How does an antibody grip a helical surface where acidic side chains lie beside a small hydrophobic patch? Burying a carboxylate costs energy unless it finds a polar partner, while nonpolar surface needs a close fit. That is the problem posed by this site on the DNA starvation/stationary phase protection protein from Bacillales.

Target sequence: MMSAMKNALNQQLANWIVAEMKLRRFHWQVKGPHFFTLHAKFEELYEEAATHIDELAERIRALGNDALTTLTEALKLATVKEAEGTPSAEEMVKAVVQDFESMVGELQTALAFSESVGDEVSHDLLLAIQAGLQKHVWMLRSFLGE

Starting antibody Fv: VH: QVQLQESGPGLVKPSETLSLTCTVSGFSVSEASWHWVRQAPGKGLEWLGVIFRTGSTDYNTPFTSRLTISVDTSKNQFSLKLSSVTAADTAVYYCARLRFGALAHWGQGTLVTVSS VL: EIVLTQSPDFQSVTPKEKVTITCRASQSSSNSLHWYQQKPDQSPKLLIKHASTLESGIPSRFSGSGSGTDFTLTINSLEAEDAATYYCQQGWAYLITFGQGTKLEIK

This is the structural model for those sequences.
Amino acid sequence: MMSAMKNALNQQLANWIVAEMKLRRFHWQVKGPHFFTLHAKFEELYEEAATHIDELAERIRALGNDALTTLTEALKLATVKEAEGTPSAEEMVKAVVQDFESMVGELQTALAFSESVGDEVSHDLLLAIQAGLQKHVWMLRSFLGE
Amino acid sequence: QVQLQESGPGLVKPSETLSLTCTVSGFSVSEASWHWVRQAPGKGLEWLGVIFRTGSTDYNTPFTSRLTISVDTSKNQFSLKLSSVTAADTAVYYCARLRFGALAHWGQGTLVTVSS
Amino acid sequence: EIVLTQSPDFQSVTPKEKVTITCRASQSSSNSLHWYQQKPDQSPKLLIKHASTLESGIPSRFSGSGSGTDFTLTINSLEAEDAATYYCQQGWAYLITFGQGTKLEIK
Repeated sequence: MMSAMKNALNQQLANWIVAEMKLRRFHWQVKGPHFFTLHAKFEELYEEAATHIDELAERIRALGNDALTTLTEALKLATVKEAEGTPSAEEMVKAVVQDFESMVGELQTALAFSESVGDEVSHDLLLAIQAGLQKHVWMLRSFLGE
Repeated sequence: QVQLQESGPGLVKPSETLSLTCTVSGFSVSEASWHWVRQAPGKGLEWLGVIFRTGSTDYNTPFTSRLTISVDTSKNQFSLKLSSVTAADTAVYYCARLRFGALAHWGQGTLVTVSS
Repeated sequence: EIVLTQSPDFQSVTPKEKVTITCRASQSSSNSLHWYQQKPDQSPKLLIKHASTLESGIPSRFSGSGSGTDFTLTINSLEAEDAATYYCQQGWAYLITFGQGTKLEIK
């Protein structure tokens, strides 16, 4: 049961590693009339990603397990995909929304599992991450006029 | 057993800052999300805000300009400050711990009266 | 903001009877709904989490059901100690809202 908790935490760790790089790429590449706003927002988001990476990895270690430590492992485990092509600013925001919505759904499963095994510390961590993602989705959809 | 205990002045003058502390026993304040909820006399429950284990905060909309929630890990406490209070802020203030998505642990509450 | 409306506001009830309290959300939400009991001069106490999951230590006469916008708290075979105000609550760690409360008194 605790090894399955490690697997759920490692999948989320992998997703944030891929998302961090994706958000950094968008931060560097965004163009257009919303550049200053999106440039700052993508930076805010990848800095948040770095915080989540550290917290997830350290929680896995606190459970007595090894966290993933290579980009190859992260890409293999992540459900978030690397950025492709040359998206417009609007397409970048849509891609982040889609990734964050997918992560919210996956976190719901991990939250249910952590409760079933009585791991309230992992549950608190995953819930804080999910709540933040839901808030980001709302704000980013608002940017898109949705 | 997790225990929460509110403390602070029971009387605050209008326009001043209401300041409360919740002392946490039996659990690390750094490992959970912590909430403040209040209840005006004879009224229902009103959520004020949260501080997450990540240090980020979210406040209920009417309070965003006046409310600060913070953590002191060295004392295992979290705190509420509400600035520019009026008589409408008279209430019992509760601290609470989020556990598995719900507010499972509550302090006993402390009445704060805002009066000249 | 999601407004939670409870029904009834007040109910006078006879011991051993079944009591039903409803909570209606102004819009559907992916967030879970929770139920609390508050006795006079006491802190709220969590009864039901995630619409239907009974909190540890809560008597089995309490149950919850519902989804979407319509939720129900049921007390089977009411006891005198169940006289209290009951609140529903929805929301994750942000945008938390409570219903206005339902006061139960024992005849």

All structures and outcomes here are computed rather than measured, so real binding may differ. Each round ranks a variant against the template, the best design so far. Antibody residues are marked VH or VL, and unmarked residues belong to the target. Numbering runs sequentially along each chain.

## Round 1: VL 50 and 94

How does predicted affinity change with VL H50->N and VL Y94->E? The histidine grazes E115, while the tyrosine lies against A131, Q134 and K135 and hydrogen bonds to the K135 backbone.

Predicted affinity falls sharply, and the template stays. The variant cannot be placed reliably on the target. Trading a packed ring for a charge is a plausible cost, though either substitution could be responsible.

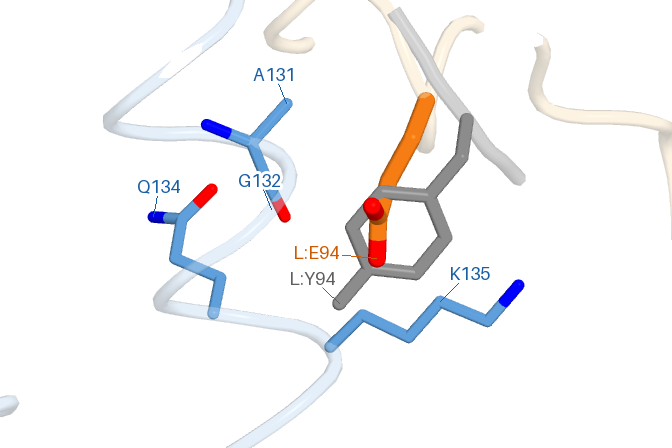
VL Y94->E beside A131, G132, Q134 and K135, with the old side chain gray, the new one orange and target residues blue. These views use one predicted model apiece and draw its polar contacts as dashes; the text counts only contacts that most of the models share.

## Round 2: VL 96

Could VL I96->Y, at a position with no lasting target contact, give a tighter hold?

Yes, the predicted hold is tighter, and this variant becomes the template. The tyrosine just reaches L127, while VL W92 stops packing there. Such light contact explains little, though the ring may reshape CDR-L3.

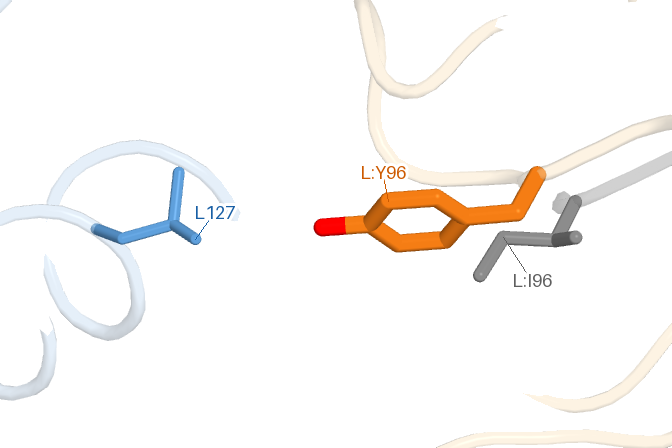
VL I96->Y beside L127.

## Round 3: VH 27

Is complex formation favoured or disfavoured by VH F27->I, which replaces a ring that brushes E120?

Neither: predicted formation is about the same, so the template is kept. The isoleucine makes no stable contact, VH F52 gains L127, and VH R53 loses L125. The original ring probably contributes little.

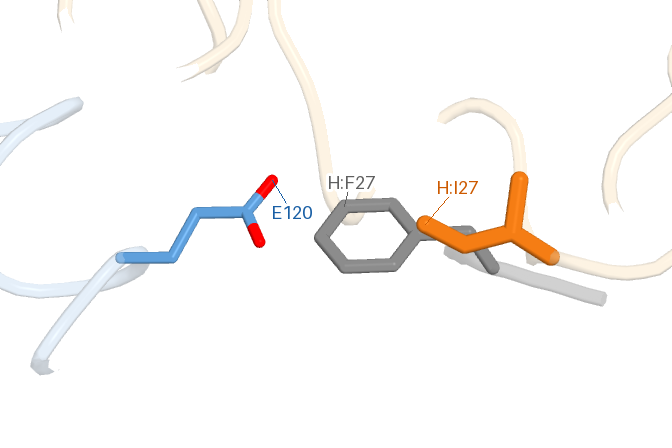
VH F27->I near E120.

## Round 4: VL 31

What happens to predicted affinity with VL N31->Y? The asparagine has no consistent partner on the target.

Predicted affinity falls, and the substitution is set aside. The tyrosine rests on L127, VH T54 meets E55, and VL S30 hydrogen bonds to Q134, while VL W92 leaves Q108. These scattered changes suggest that, in this template, fitting the ring shifts the whole antibody.

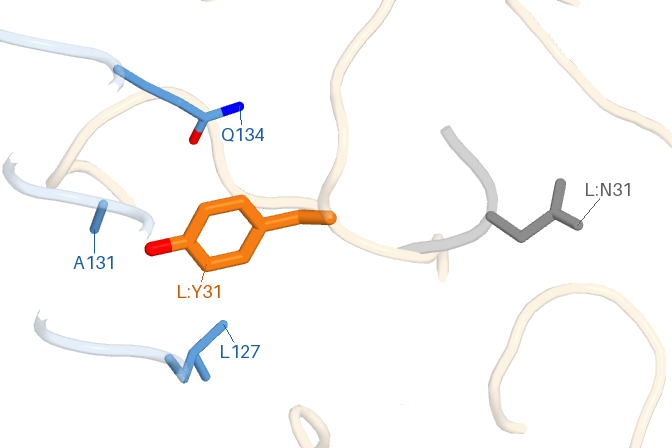
VL N31->Y near L127, A131 and Q134, with the old binder laid onto the new pose.

## Round 5: VH 53 and VL 93

Could VH R53->Y with VL A93->G tighten the hold? The arginine touches D124 and L125 and hydrogen bonds to the V121 backbone; the alanine skims Q134.

Yes, a tighter hold is predicted, and both enter the template. The tyrosine covers V121, D124 and L125, and the glycine backbone hydrogen bonds to Q134. VL W92 also gains Q134, and VH T54 gains E55. Either ring packing or a closer CDR-L3 could account for the gain.

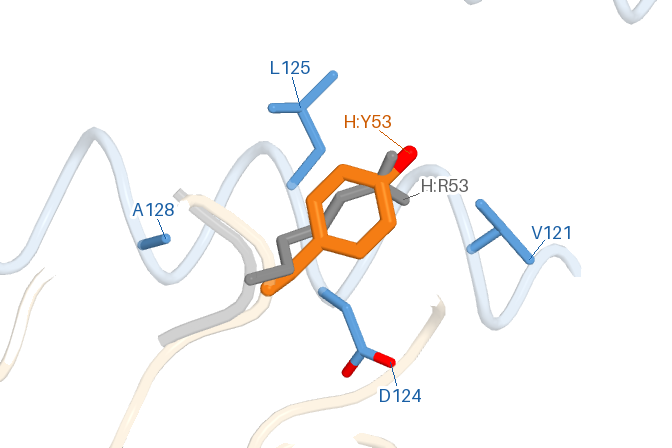
VH R53->Y beside V121, D124, L125 and A128.

## Round 6: VH 100 and VL 30, 50 and 93

Do VH F100->K, VL S30->L, VL H50->D and VL G93->H together favour complex formation? The phenylalanine nestles among E115, G118, D119, E120 and H123, and the serine grazes Q108. VL H50 hydrogen bonds to E115, and the glycine backbone to Q134.

Formation is predicted to be strongly disfavoured, and the template stands. No dependable binding geometry emerges. Losing the ring and placing aspartate near acidic E115 are both likely costs, but cannot be separated from the other changes.

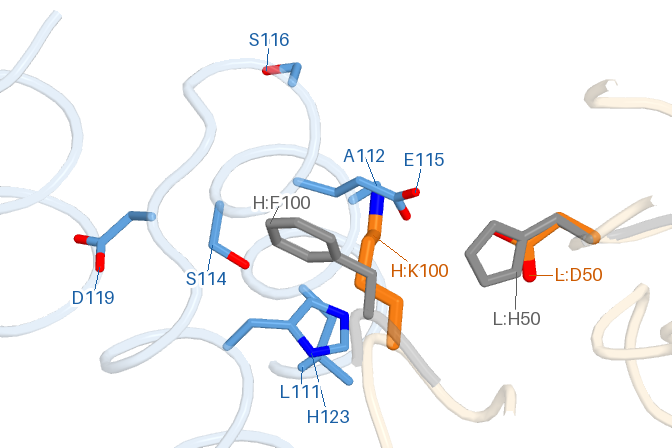
VH F100->K and VL H50->D near E115, D119 and H123, with the variant laid onto the earlier pose.

## Round 7: VH 52 and VL 91 to 93

How does predicted affinity respond to VH F52->R, VL G91->L, VL W92->Y and VL G93->A? VH F52 contacts A128 and A131, and VL G91 has no steady partner. VL W92 touches V104 and Q134, and the VL G93 backbone bonds to Q134.

Predicted affinity rises, and all four are carried forward. The arginine keeps A128, the leucine covers L127 and A131, and the tyrosine keeps Q134. The alanine retains the backbone bond and adds packing against K135.

Elsewhere, VH S33 bonds to D124 and VL Y94 reaches G132. VH T54 leaves A128, VH L98 leaves L127, and VH D58 loses its salt bridge to K135. Leucine on the hydrophobic patch may help offset these losses, though its share is not isolated.

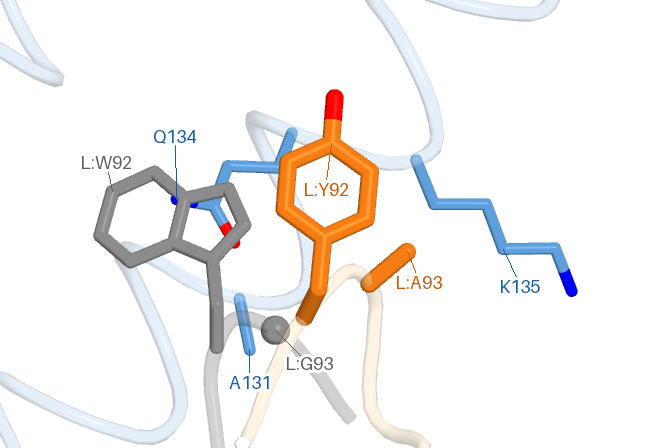
VL W92->Y and VL G93->A near A131, Q134 and K135, with the old binder laid onto the new pose.

## Round 8: VH 101

Could VH G101->F strengthen the grip where glycine only brushes H123 and L127?

No, the predicted hold is far looser, and glycine stays. The ring presses against E115, H123 and L127, and VL A93 adds packing with Q134, but VH Y53 loses L125. Despite the added contacts, a bulky side chain may crowd the interface or strain CDR-H3.

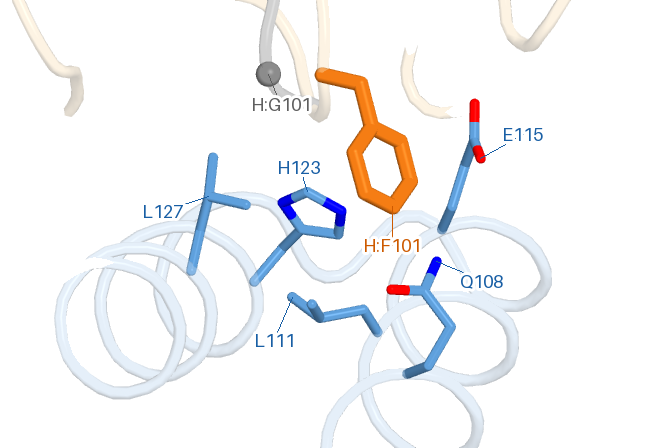
VH G101->F among Q108, L111, E115, H123 and L127.

## Round 9: VH 53 and 99 and VL 31

Is the complex favoured or disfavoured by VH Y53->R, VH R99->Y and VL N31->Y? VH Y53 lies on V121 and L125, VH R99 packs and forms a salt bridge with E120, and VL N31 now touches Q108.

It is favoured in the prediction, and all three join the template. VH R53 keeps V121 and forms a salt bridge with D124, while VH Y99 rests on E120. VL Y31 fits against Q108, L111, A112 and H123 and hydrogen bonds to E115 and H123. VL A93 gains packing with Q134, whereas VH S33 releases D124 and VH R52 eases off A128.

The same VL tyrosine sits on L127 in round 4. With VL L91 now there, it may be steered into a better site, although the VH substitutions could share the credit.

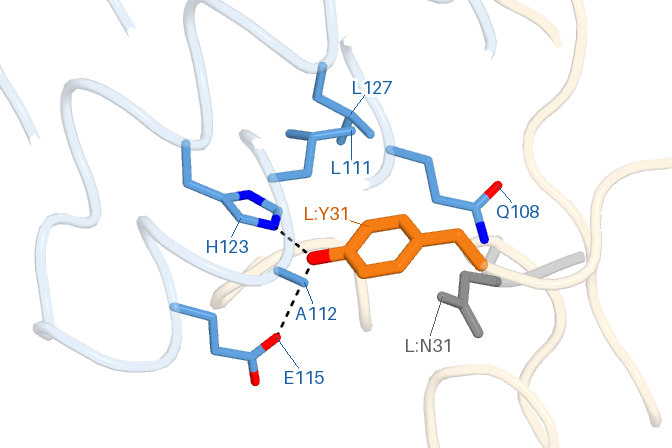
VL N31->Y among Q108, L111, A112, E115, H123 and L127.

## Round 10: VH 52 and VL 91

What do VH R52->A and VL L91->A do to predicted affinity? The arginine just reaches A128, and the leucine sits against L127.

Predicted affinity falls steeply, so the template is unchanged. Neither alanine keeps a target contact, though VL S30 gains a hydrogen bond to Q108. Uncovering L127 seems the likelier cost, but the arginine may matter too.

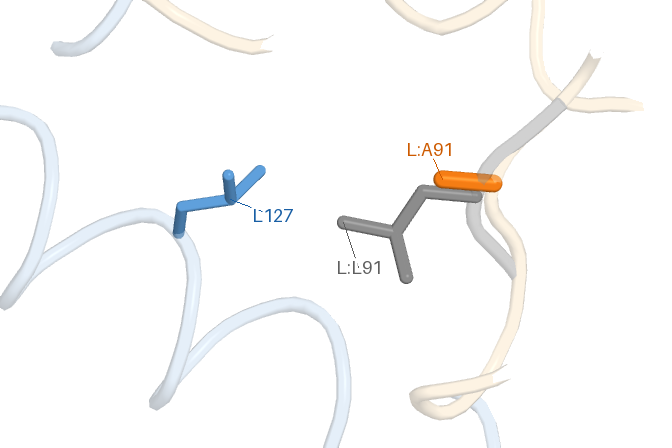
VL L91->A beside L127.

## Round 11: VH 100 and VL 31 and 93

Could VH F100->Y, VL Y31->H and VL A93->T give a firmer hold? VH F100 occupies its pocket between E115 and H123, and VL Y31 bonds to both while covering Q108, L111 and A112. VL A93 touches Q134 and K135, with a backbone bond to Q134.

No, a much looser hold is predicted, and none is kept. VH Y100 preserves the packing and adds a bond to the E120 backbone, and VH S33 regains D124. However, the histidine loses steady contact, and the threonine packs without the backbone bond. These VL losses may outweigh the gains.

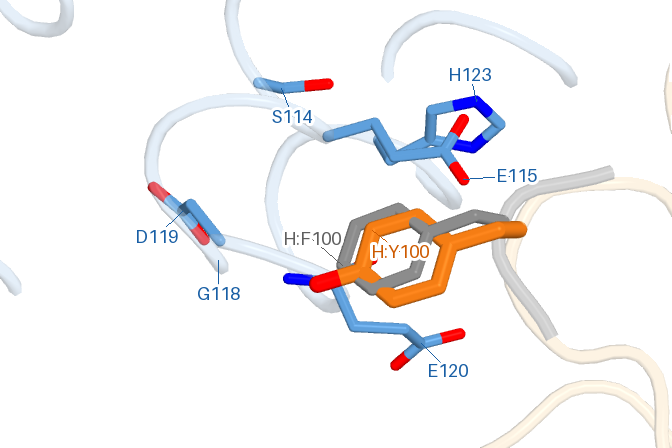
VH F100->Y among S114, E115, G118, D119, E120 and H123.

## Round 12: VH 100

Does VH F100->S favour complex formation? The ring contacts E115, G118, D119, E120 and H123.

Predicted formation is heavily disfavoured, and phenylalanine remains. Serine touches E115 and hydrogen bonds to E120 through both backbone and side chain, while VH R97 loses its salt bridge to E120. Small polar contacts apparently cannot replace a ring that fills the pocket.

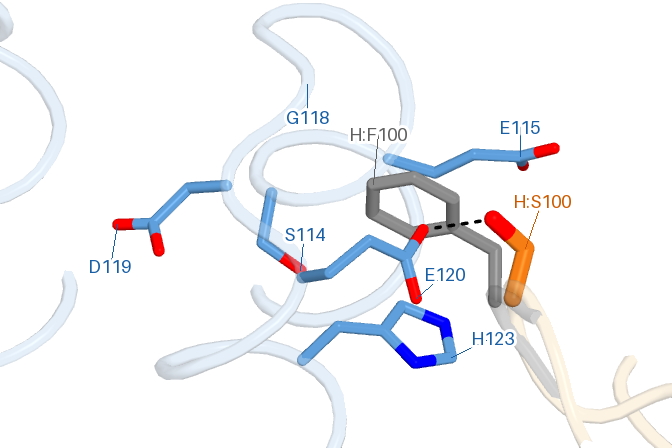
VH F100->S among S114, E115, G118, D119, E120 and H123.

## Round 13: VH 101 and VL 94

Which way does predicted affinity move with VH G101->E and VL Y94->V? The glycine skims H123 and L127, and the tyrosine spans A131, G132 and K135.

Predicted affinity falls, and both are dropped. Glutamate lies against H123 and L127, while valine reaches only A131. VH S33 regains D124 and VH R52 regains A128, but VH R53 loses its salt bridge and VL Y31 leaves L111 and A112. Crowding, added negative charge and reduced coverage could each contribute.

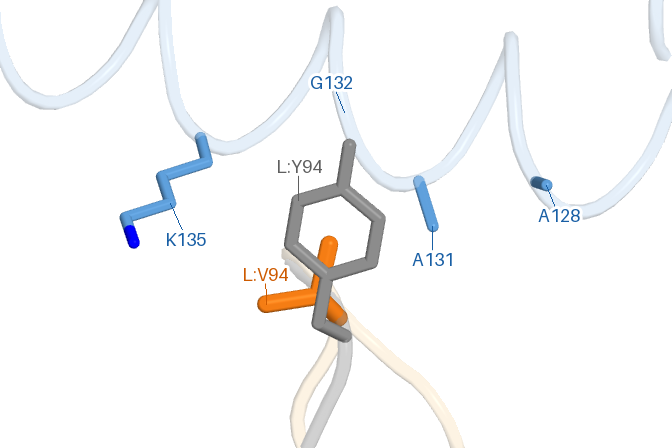
VL Y94->V beside A128, A131, G132 and K135.

## Round 14: VH 53 and VL 91 and 93

Could VH R53->S, VL L91->I and VL A93->D tighten the grip? The arginine touches V121 and pairs with D124, the leucine covers L127, and the alanine engages Q134 and K135.

No, the predicted hold is far looser, and the template stays. With no trustworthy placement, contacts cannot explain the result. Removing a positive charge and adding a negative one may suit this acidic site poorly.

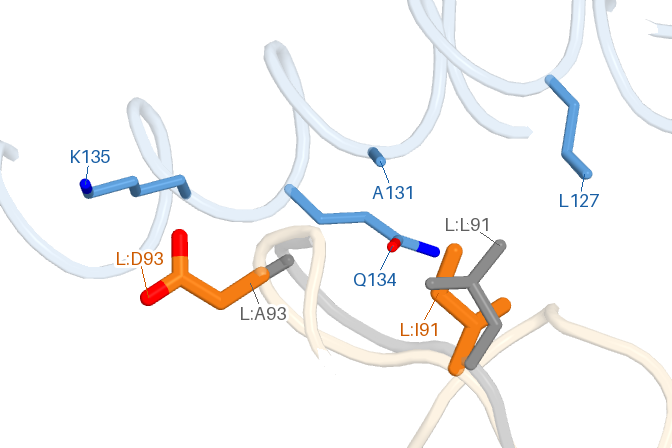
VL A93->D and VL L91->I near L127, A131, Q134 and K135, with the variant laid onto the earlier pose.

## What the target wants

The round 9 variant ranks best overall, with predicted binding far better than the start.

Its sequence: VH: QVQLQESGPGLVKPSETLSLTCTVSGFSVSEASWHWVRQAPGKGLEWLGVIRRTGSTDYNTPFTSRLTISVDTSKNQFSLKLSSVTAADTAVYYCARLYFGALAHWGQGTLVTVSS VL: EIVLTQSPDFQSVTPKEKVTITCRASQSSSYSLHWYQQKPDQSPKLLIKHASTLESGIPSRFSGSGSGTDFTLTINSLEAEDAATYYCQQLYAYLYTFGQGTKLEIK

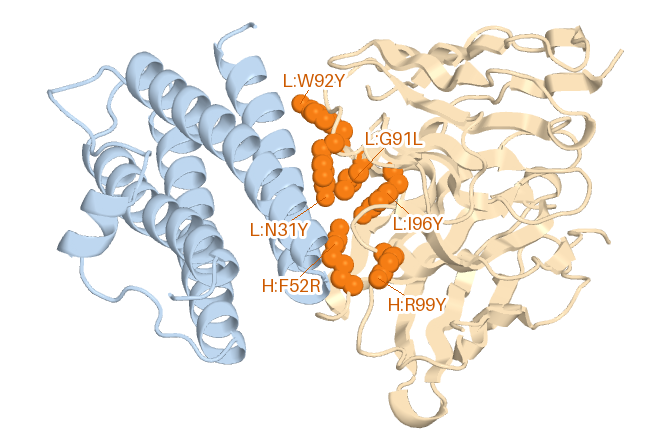
The whole final complex, with the target pale blue, the binder pale orange and side chains that differ from the start as orange spheres.

The predictions favour an aromatic ring at VH 100, against the G118 and D119 loop and its neighbours, with glycine beside it at VH 101. They favour partners for the surrounding acids: VH R97 for E120, VL K49 and VL H50 for E115, and VH R53 for D124, although tyrosine also serves at VH 53. VH Y99 adds packing against E120.

Along the helices, the favoured arrangement puts hydrophobic VL L91 on L127, VL Y92 on Q134, and VL Y94 across A131, G132 and K135. Alanine or glycine at VL 93 allows a backbone bond to Q134, and tyrosine is preferred to isoleucine at VL 96. Tyrosine at VL 31 appears useful when it can reach E115 and H123.

The predictions argue against shrinking VH 100 or adding bulk at VH 101. Less directly, combined substitutions warn against trimming VL 91 or VL 94 and against bringing more acidic side chains to this surface.